Mutations in a nanobody designed against the RimM PRC barrel domain

The target is the PRC barrel domain of ribosome maturation factor RimM from Xanthomonas campestris pv. campestris.

Target sequence: PDEYYWVDLEGLQVETVEGVKLGTVSHLFSTGSNDVVVVRGDRERMIPFVLPEYVKSVDFEANLIVVDWDPDF

Starting nanobody, numbered sequentially rather than by an antibody scheme: QWQLVESGGGLVQAGGSLRLSCTASGFTTNDIEWGWYRQTAGNEREWVAFIFSDGGTRYADSVKGRFTISRDNAKNTVYLQMNSLKPEDTAVYYCAAKEARPSGKGHWGQGTPVTVSS

A model of the two together, with the target as the first chain:
Amino acid sequence: PDEYYWVDLEGLQVETVEGVKLGTVSHLFSTGSNDVVVVRGDRERMIPFVLPEYVKSVDFEANLIVVDWDPDF
Amino acid sequence: QWQLVESGGGLVQAGGSLRLSCTASGFTTNDIEWGWYRQTAGNEREWVAFIFSDGGTRYADSVKGRFTISRDNAKNTVYLQMNSLKPEDTAVYYCAAKEARPSGKGHWGQGTPVTVSS
Repeated sequence: PDEYYWVDLEGLQVETVEGVKLGTVSHLFSTGSNDVVVVRGDRERMIPFVLPEYVKSVDFEANLIVVDWDPDF
Repeated sequence: QWQLVESGGGLVQAGGSLRLSCTASGFTTNDIEWGWYRQTAGNEREWVAFIFSDGGTRYADSVKGRFTISRDNAKNTVYLQMNSLKPEDTAVYYCAAKEARPSGKGHWGQGTPVTVSS
């Protein structure tokens, strides 16, 4: 299954599907209905941690999460 | 085309309150994620508060307990209630919105300035 321990996600690099680097995972939190990953880069971003819709892949070997996200948001 | 218009900014003394509004037009979906950001001169825009399509909210540590984001879907409007304002809250405040879907593109307002005097 695609279950992940949140502490294992901290520090992973985050890029968009277009290859835009957003930064690294700082932490996660829950809104009650959704999990959200906080990505720290030029600024903080709040990205729903929902596979496969928003998070396309989590690759611990590559130290990389790929997301479908507008880098300007 | 989406248009977002902020209002409610202004000059307020420290300890005071303001309520910002942002109304969106030019879209037809109810599945919207909203955010408030702020920016001071020479600095990056920082997020302040988000409300997700499911109604969940999140706040920056610097504003927790003082600011409240809410929405009125019937009016396509998001609000930011700002209480216990501090001089460091002085900034231009921007609302942002996107469709709550993977390829949704973010849209931004023109900004509303808020000045908190000591």

All structures and effects on binding described here are computed predictions, not laboratory measurements.

Candidate 1 puts asparagine in place of Asp31 in CDR1, with threonine in place of Arg101 and arginine in place of Lys105 in CDR3. So mutated, the binder is predicted to bind about as strongly as the starting design, which remains the incumbent. The start has no reliable placement on the target for comparison. In the variant, Thr101 makes a backbone hydrogen bond to target Tyr54, Arg105 rests against target Asp70, and Asn31 finds no lasting partner.

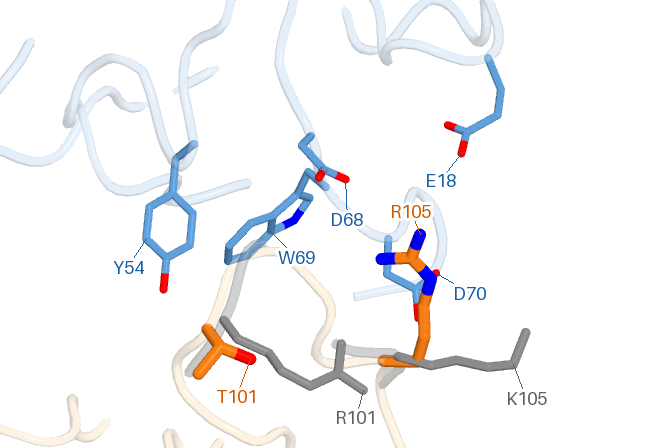
Arginine in place of Lys105 and threonine in place of Arg101, old side chains gray and new ones orange, with target Tyr54, Asp68, Trp69 and Asp70 in blue. Here and below, any dashes link polar atoms that lie close in one sampled model; the text follows the consensus of the predictions, so the two can differ.

In candidate 2, proline in place of Asp54 in CDR2 and phenylalanine in place of Lys98 in CDR3 leave the predicted hold looser than the incumbent's. Neither design docks convincingly, so contacts cannot explain the loss.

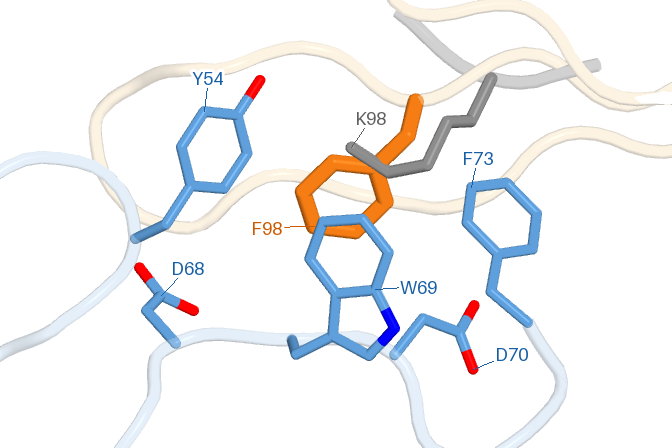
Phenylalanine in place of Lys98, with target Tyr54, Trp69 and Phe73.

Candidate 3, with alanine in place of Gly106 in CDR3, forms a complex modelled as about as tight as the incumbent's. The binding mode is unresolved with or without the added methyl group, and glycine stays.

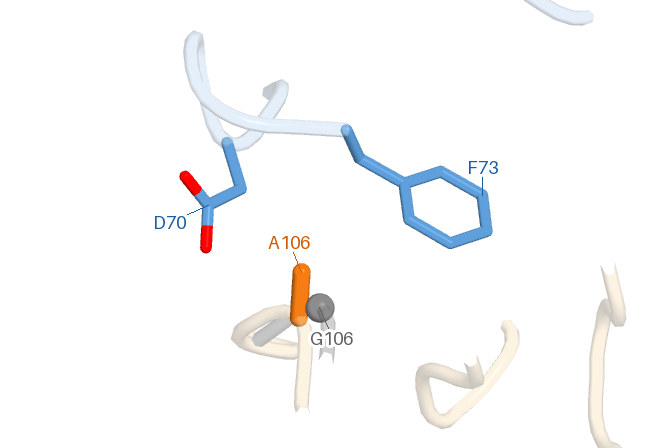
Alanine in place of Gly106, with target Asp70 and Phe73.

Candidate 4 has alanine in place of Arg101 and histidine in place of Pro102, both in CDR3; predicted binding persists essentially unchanged. Each new residue only grazes target Tyr54, and neither is kept.

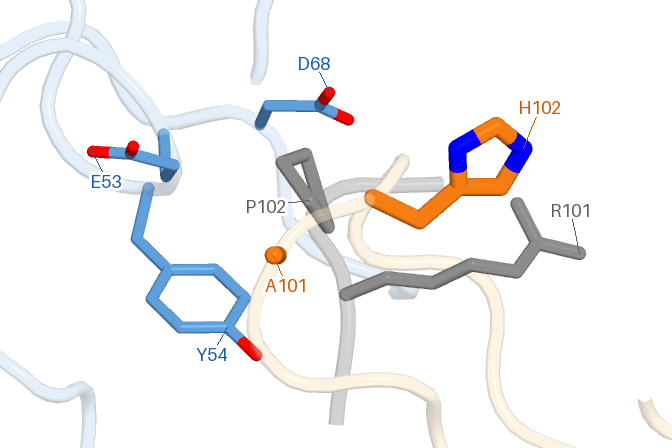
Alanine in place of Arg101 and histidine in place of Pro102, with target Glu53, Tyr54 and Asp68.

Candidate 5, methionine in place of Lys98 in CDR3, seems to help predicted binding greatly and becomes the incumbent. The previously uncertain complex now has a defined arrangement, with Met98 against target Tyr54, Trp69, Asp70 and Phe73. This largely aromatic patch probably favors a flexible, uncharged chain over lysine, whose charge is costly to bury. The phenylalanine of candidate 2 may have been too bulky and rigid, although the accompanying proline clouds that comparison.

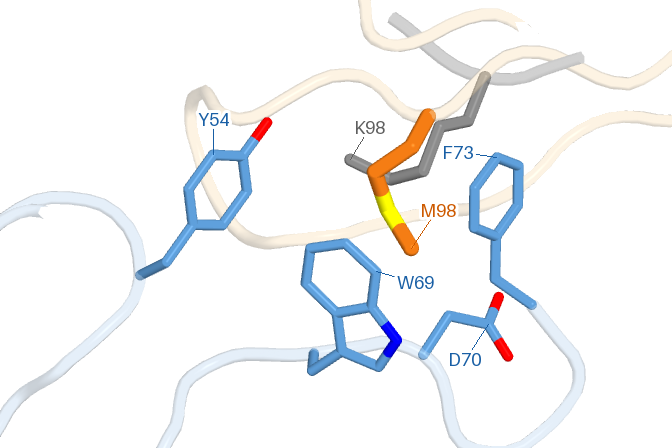
Methionine in place of Lys98, with target Tyr54, Trp69, Asp70 and Phe73.

For candidate 6, glutamine in place of Glu33 in CDR1 and aspartate in place of Ala100 in CDR3, the computed binding call is a large loss. In the incumbent, both original residues lie against target Tyr54, and Glu33 hydrogen-bonds to it. The variant has no dependable placement. Glutamine may be a poorer partner for the tyrosine hydroxyl, or aspartate may bring an unwelcome charge beside the ring.

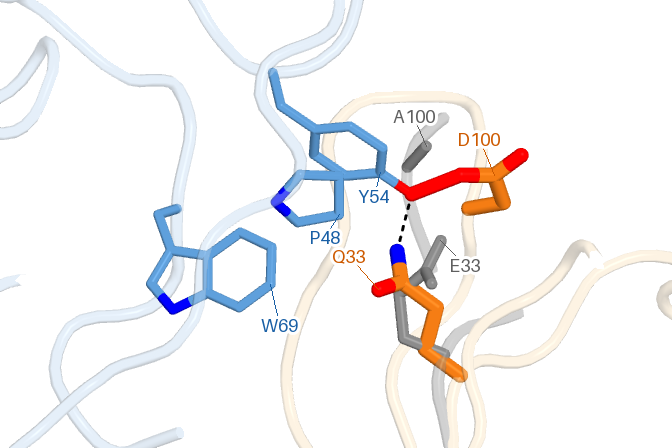
Glutamine in place of Glu33 and aspartate in place of Ala100, with target Pro48, Tyr54 and Trp69.

Candidate 7 puts tyrosine in place of Phe52 in CDR2, with tyrosine in place of Ala96 and alanine in place of Gly104 in CDR3. This binder is expected to bind far less strongly, and its position on the target becomes uncertain. In the incumbent, Phe52 sits among target Phe29, Thr31, Val36, Met46 and Pro48, Ala96 meets target Phe73, and Gly104 makes a backbone hydrogen bond to target Asp68. Each mutation adds bulk at a contact, so crowding is plausible, but none can be singled out.

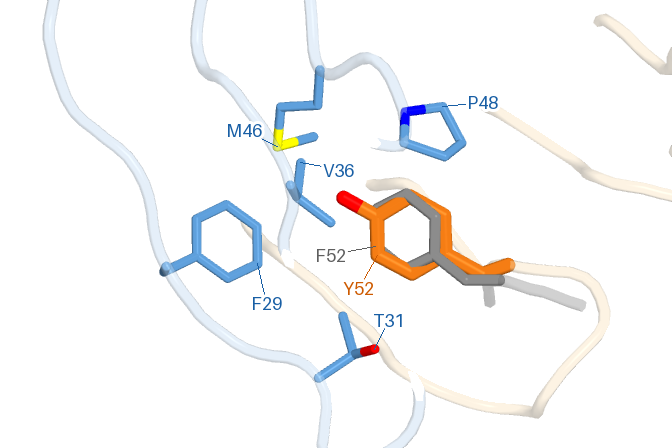
Tyrosine in place of Phe52, with target Phe29, Thr31, Val36, Met46 and Pro48.

In candidate 8, methionine in place of Arg58 in CDR2 leaves the modelled hold looser, and arginine stays. Both side chains lie against target Phe29 and Met46, so the contacts do not account for the difference.

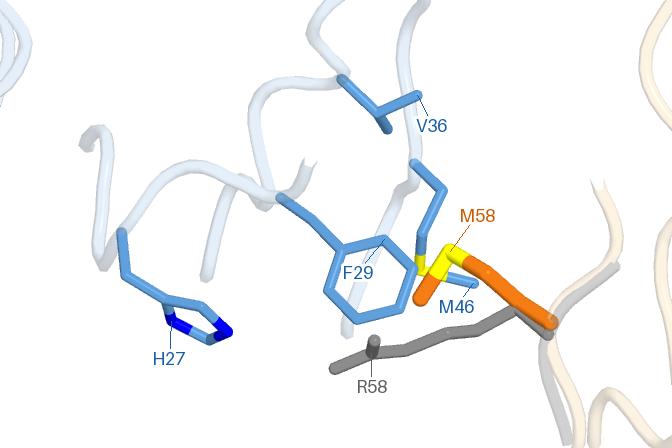
Methionine in place of Arg58, with target His27, Phe29, Val36 and Met46.

Candidate 9 carries methionine in place of Asp31 in CDR1, plus methionine in place of Ala100 and threonine in place of Lys105 in CDR3. Its complex is predicted to be much less tight than the incumbent's. Binder positions 31 and 105 have little contact before or after. Where Ala100 met only target Tyr54, Met100 also reaches target Pro48 and Trp69 and adds a backbone hydrogen bond to the tyrosine, while binder Ser103 gains one to target Asp68. However, binder Glu33 loses its hydrogen bond and packing with target Tyr54, and binder Phe52 leaves target Pro48. The larger residue at 100 may displace interactions worth more than those it adds.

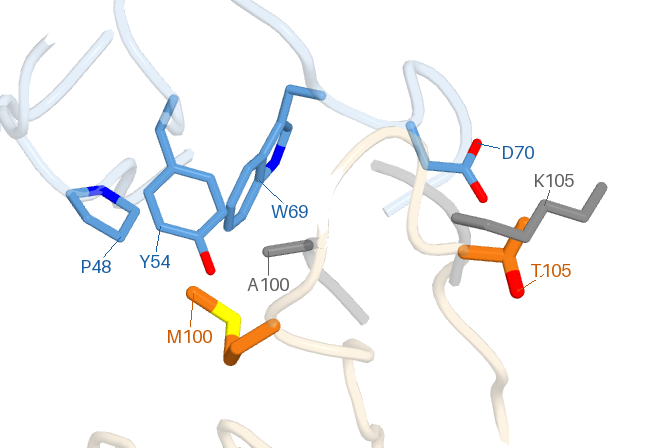
Methionine in place of Ala100 and threonine in place of Lys105, with target Pro48, Tyr54, Trp69 and Asp70.

Candidate 10 has methionine in place of Glu33 in CDR1; relative to the incumbent, predicted binding deteriorates. Met33 leans on target Trp69 but gives up the glutamate's hydrogen bond and packing with target Tyr54. This single mutation suggests that a nonpolar contact does not make up for that polar one.

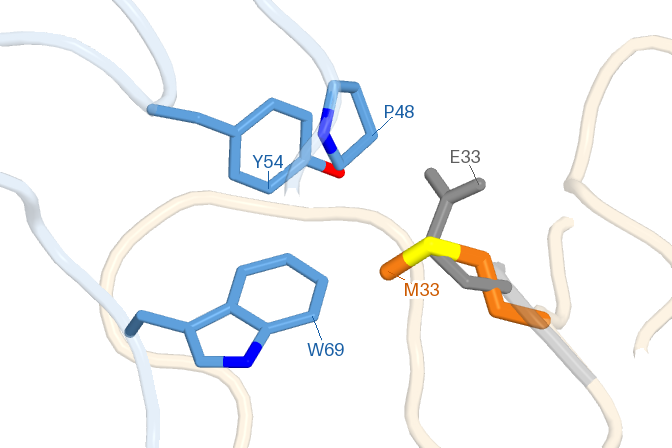
Methionine in place of Glu33, with target Pro48, Tyr54 and Trp69.

Candidate 11, isoleucine in place of Phe52 and tyrosine in place of Arg58 in CDR2, seems to hurt predicted binding badly. The original residues share target Phe29 and Met46, whereas the variant cannot be placed reliably. Branched isoleucine may cover this strand surface less well than a flat ring, though the tyrosine could also be responsible.

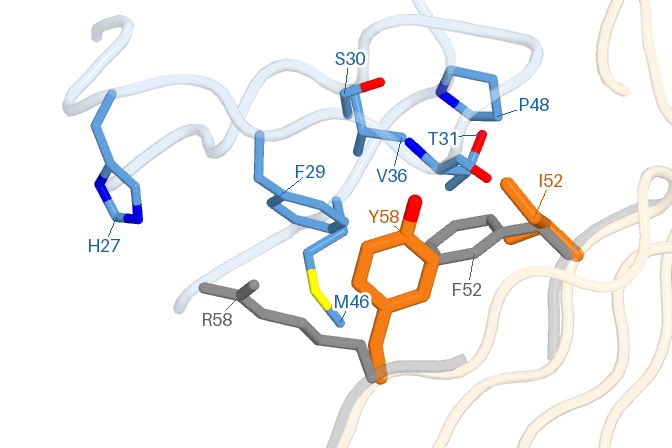
Isoleucine in place of Phe52 and tyrosine in place of Arg58, overlaid on the incumbent's pose with target Phe29, Val36 and Met46.

Candidate 12 combines valine in place of Phe50, methionine in place of Phe52 and tryptophan in place of Arg58, all in CDR2. The computed call is a large loss, with no clear binding mode remaining. All three original residues touch target Met46, and reshaping them together probably spoils the fit around it, even though the replacements are hydrophobic.

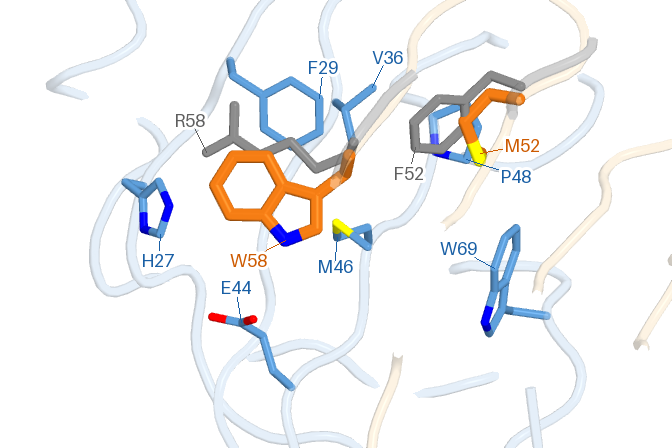
Methionine in place of Phe52 and tryptophan in place of Arg58, overlaid on the incumbent's pose with target Phe29, Val36, Met46 and Pro48.

Candidate 13 puts serine in place of Thr29 in CDR1, with serine in place of Asp54 and methionine in place of Arg58 in CDR2. This binder is predicted to bind more strongly and becomes the incumbent. Binder position 29 has no persistent contact in either form. Asp54 hydrogen-bonded to target Thr31 and Asn34 and touched target Ser33; Ser54 keeps the Asn34 bond and nestles against both Ser33 and Asn34. Met58 adds target Val36 to the arginine's partners.

Elsewhere, binder Glu33 gains target Phe73, binder Phe52 trades target Phe29 and Met46 for Asn34, and binder Met98 leaves target Asp70. Since Met58 alone was unfavorable in candidate 8, the serines may let it settle differently.

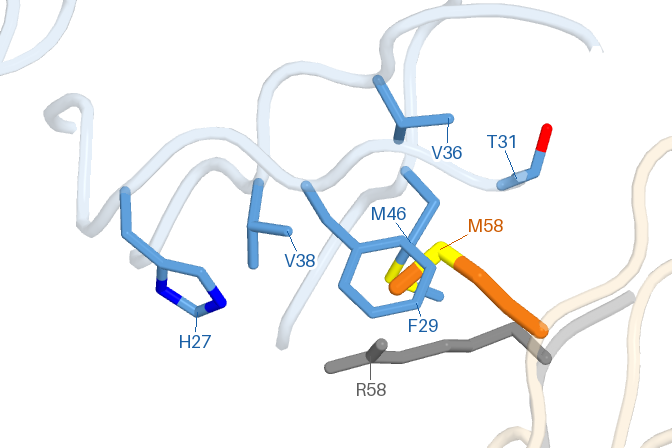
Methionine in place of Arg58, with target Phe29, Val36, Val38 and Met46.

In candidate 14, glycine in place of Ser103 and lysine in place of Gly104 in CDR3 leave the predicted hold tighter, and both pass into the incumbent. The old residues only brushed target Asp68 and Asp70, respectively. Both new ones make backbone hydrogen bonds to Asp68. Lys104 also forms a salt bridge with it, hydrogen-bonds to the backbone of target Glu53, and lies along target Tyr54, Asp68 and Trp69. Lysine plausibly suits this site by offering a hydrocarbon stem to the rings and a positive tip to the acid, although its share cannot be separated from the glycine's. Binder Glu33 also gains target Trp69, binder Phe52 regains target Met46, and binder Ser53 hydrogen-bonds to target Tyr54.

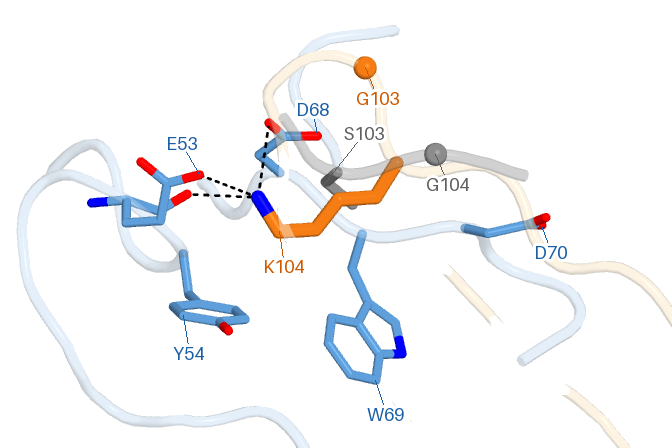
Glycine in place of Ser103 and lysine in place of Gly104, with target Glu53, Tyr54, Asp68 and Trp69.

Candidate 15, with arginine in place of Met58 in CDR2, forms a complex modelled as far less tight than the incumbent's. Arginine keeps target Phe29 and Met46 but misses Val36. Binder Phe52 also loses target Asn34, and binder Ser54 loses target Ser33. Read alongside candidate 8, this suggests that the preference at position 58 depends on the surrounding sequence, with methionine favored in the present background.

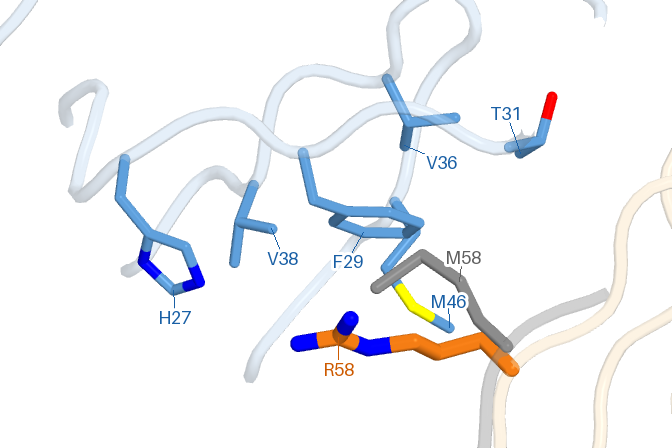
Arginine in place of Met58, with target Phe29, Val36, Val38 and Met46.

For candidate 16, tyrosine in place of Gly35 in CDR1, the predicted binding call is a large loss. Glycine hardly reached target Phe73, whereas tyrosine presses on target Phe73 and Met46 and hydrogen-bonds to the latter's backbone. Binder Trp47, Phe50 and Met58 gain contacts too. Yet binder Glu33 parts from target Trp69 and Phe73, and binder framework residue Trp47 loses its hydrogen bond to target Glu44. The ring may act as a wedge that shifts the interface.

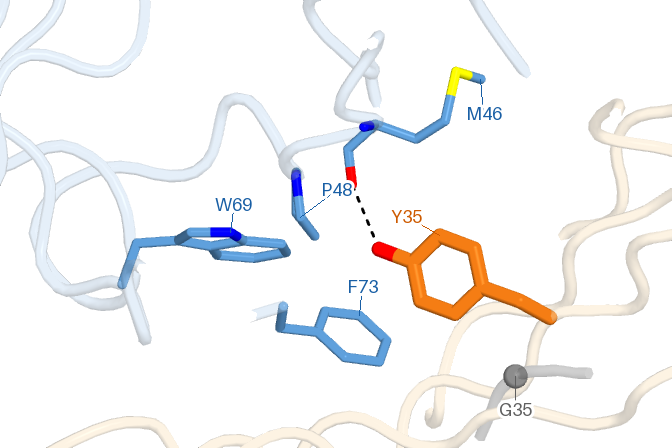
Tyrosine in place of Gly35, with target Met46, Pro48, Trp69 and Phe73.

Candidate 17 has leucine in place of both Pro102 and Lys105 in CDR3; computed binding deteriorates sharply. Neither position has much contact before or after, so the effect is probably indirect, perhaps through loop shape or the loss of positive charge near target acids. Binder Lys104 gains a backbone hydrogen bond with target Asp70, but binder Glu33, Phe52 and Ser53 lose the contacts they acquired in candidate 14.

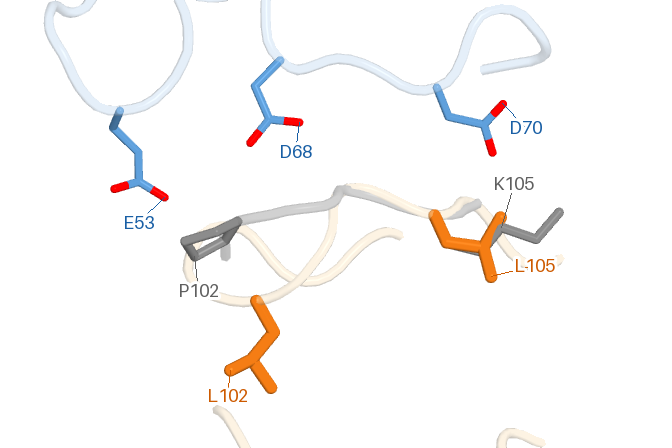
Leucine in place of Pro102 and of Lys105, with target Glu53, Asp68 and Asp70.

Candidate 18 combines glutamate in place of Phe50 and valine in place of Phe52 in CDR2 with serine in place of Pro102 in CDR3. The set seems to hurt predicted binding severely, leaving no trustworthy docking. In the incumbent, Phe50 covers target Met46 and Phe73, Phe52 spans target Thr31, Asn34, Val36, Met46 and Pro48, and Pro102 only skims the target. Removing both rings and bringing a charge to a mostly nonpolar surface is a likely cause, though the serine may contribute.

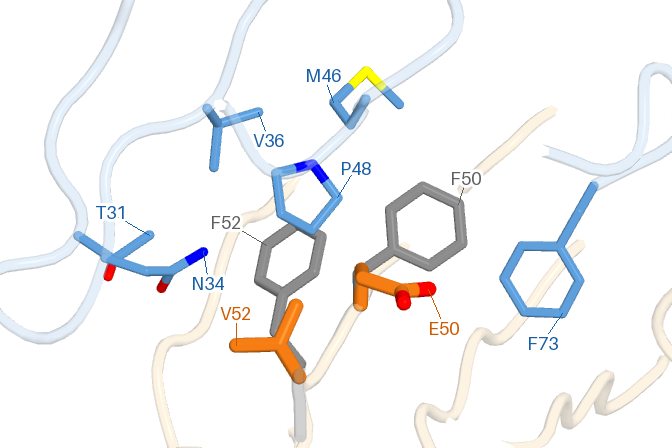
Glutamate in place of Phe50 and valine in place of Phe52, overlaid on the incumbent's pose with target Val36, Met46, Pro48 and Phe73.

The best design overall is candidate 14, which differs from the start by Ser29, Ser54, Met58, Met98, Gly103 and Lys104. It is predicted to bind far better than the start, and its interface is modelled with confidence.

Final sequence: QWQLVESGGGLVQAGGSLRLSCTASGFTSNDIEWGWYRQTAGNEREWVAFIFSSGGTMYADSVKGRFTISRDNAKNTVYLQMNSLKPEDTAVYYCAAMEARPGKKGHWGQGTPVTVSS

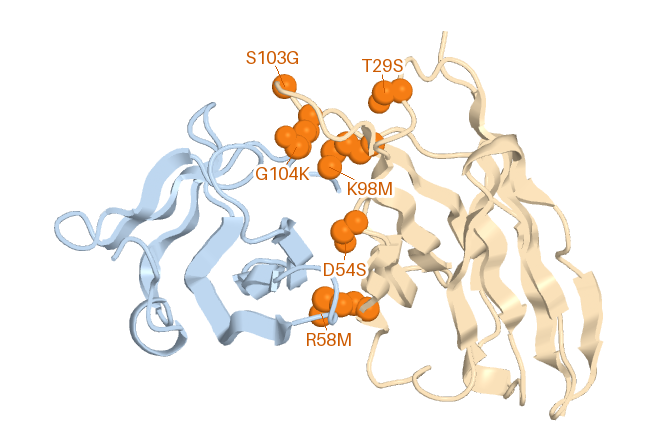
The whole final complex, with the target pale blue, the binder pale orange and side chains that differ from the start as orange spheres.

The predictions favor a binder that covers two largely nonpolar patches and makes polar contacts at their edges. At target Tyr54, Trp69 and Phe73, they favor flexible, uncharged methionine at binder position 98, the clearest single gain, and glutamate at 33 to hydrogen-bond to the tyrosine. Binder Ala96 and framework Trp108 add packing on target Phe73. Across the strand surface around target Phe29, Val36, Met46 and Pro48, they favor keeping binder Trp47, Phe50 and Phe52, with methionine at 58 when serines occupy 29 and 54. Along target Asp68 and Asp70, they favor the binder's Gly103 and Lys104 pair, which supplies a salt bridge and backbone hydrogen bonds, joined by the backbone of Gly106.

The predictions disfavor methionine at binder position 33 and a bulky ring at 35. They also disfavor combinations that replace the CDR2 phenylalanines, enlarge Ala96 or Ala100, or put leucines at 102 and 105, although individual responsibility there is unresolved. Added contacts are not enough on their own: the variants that gain them while pulling binder Glu33 away from its aromatic partners are predicted to bind less well.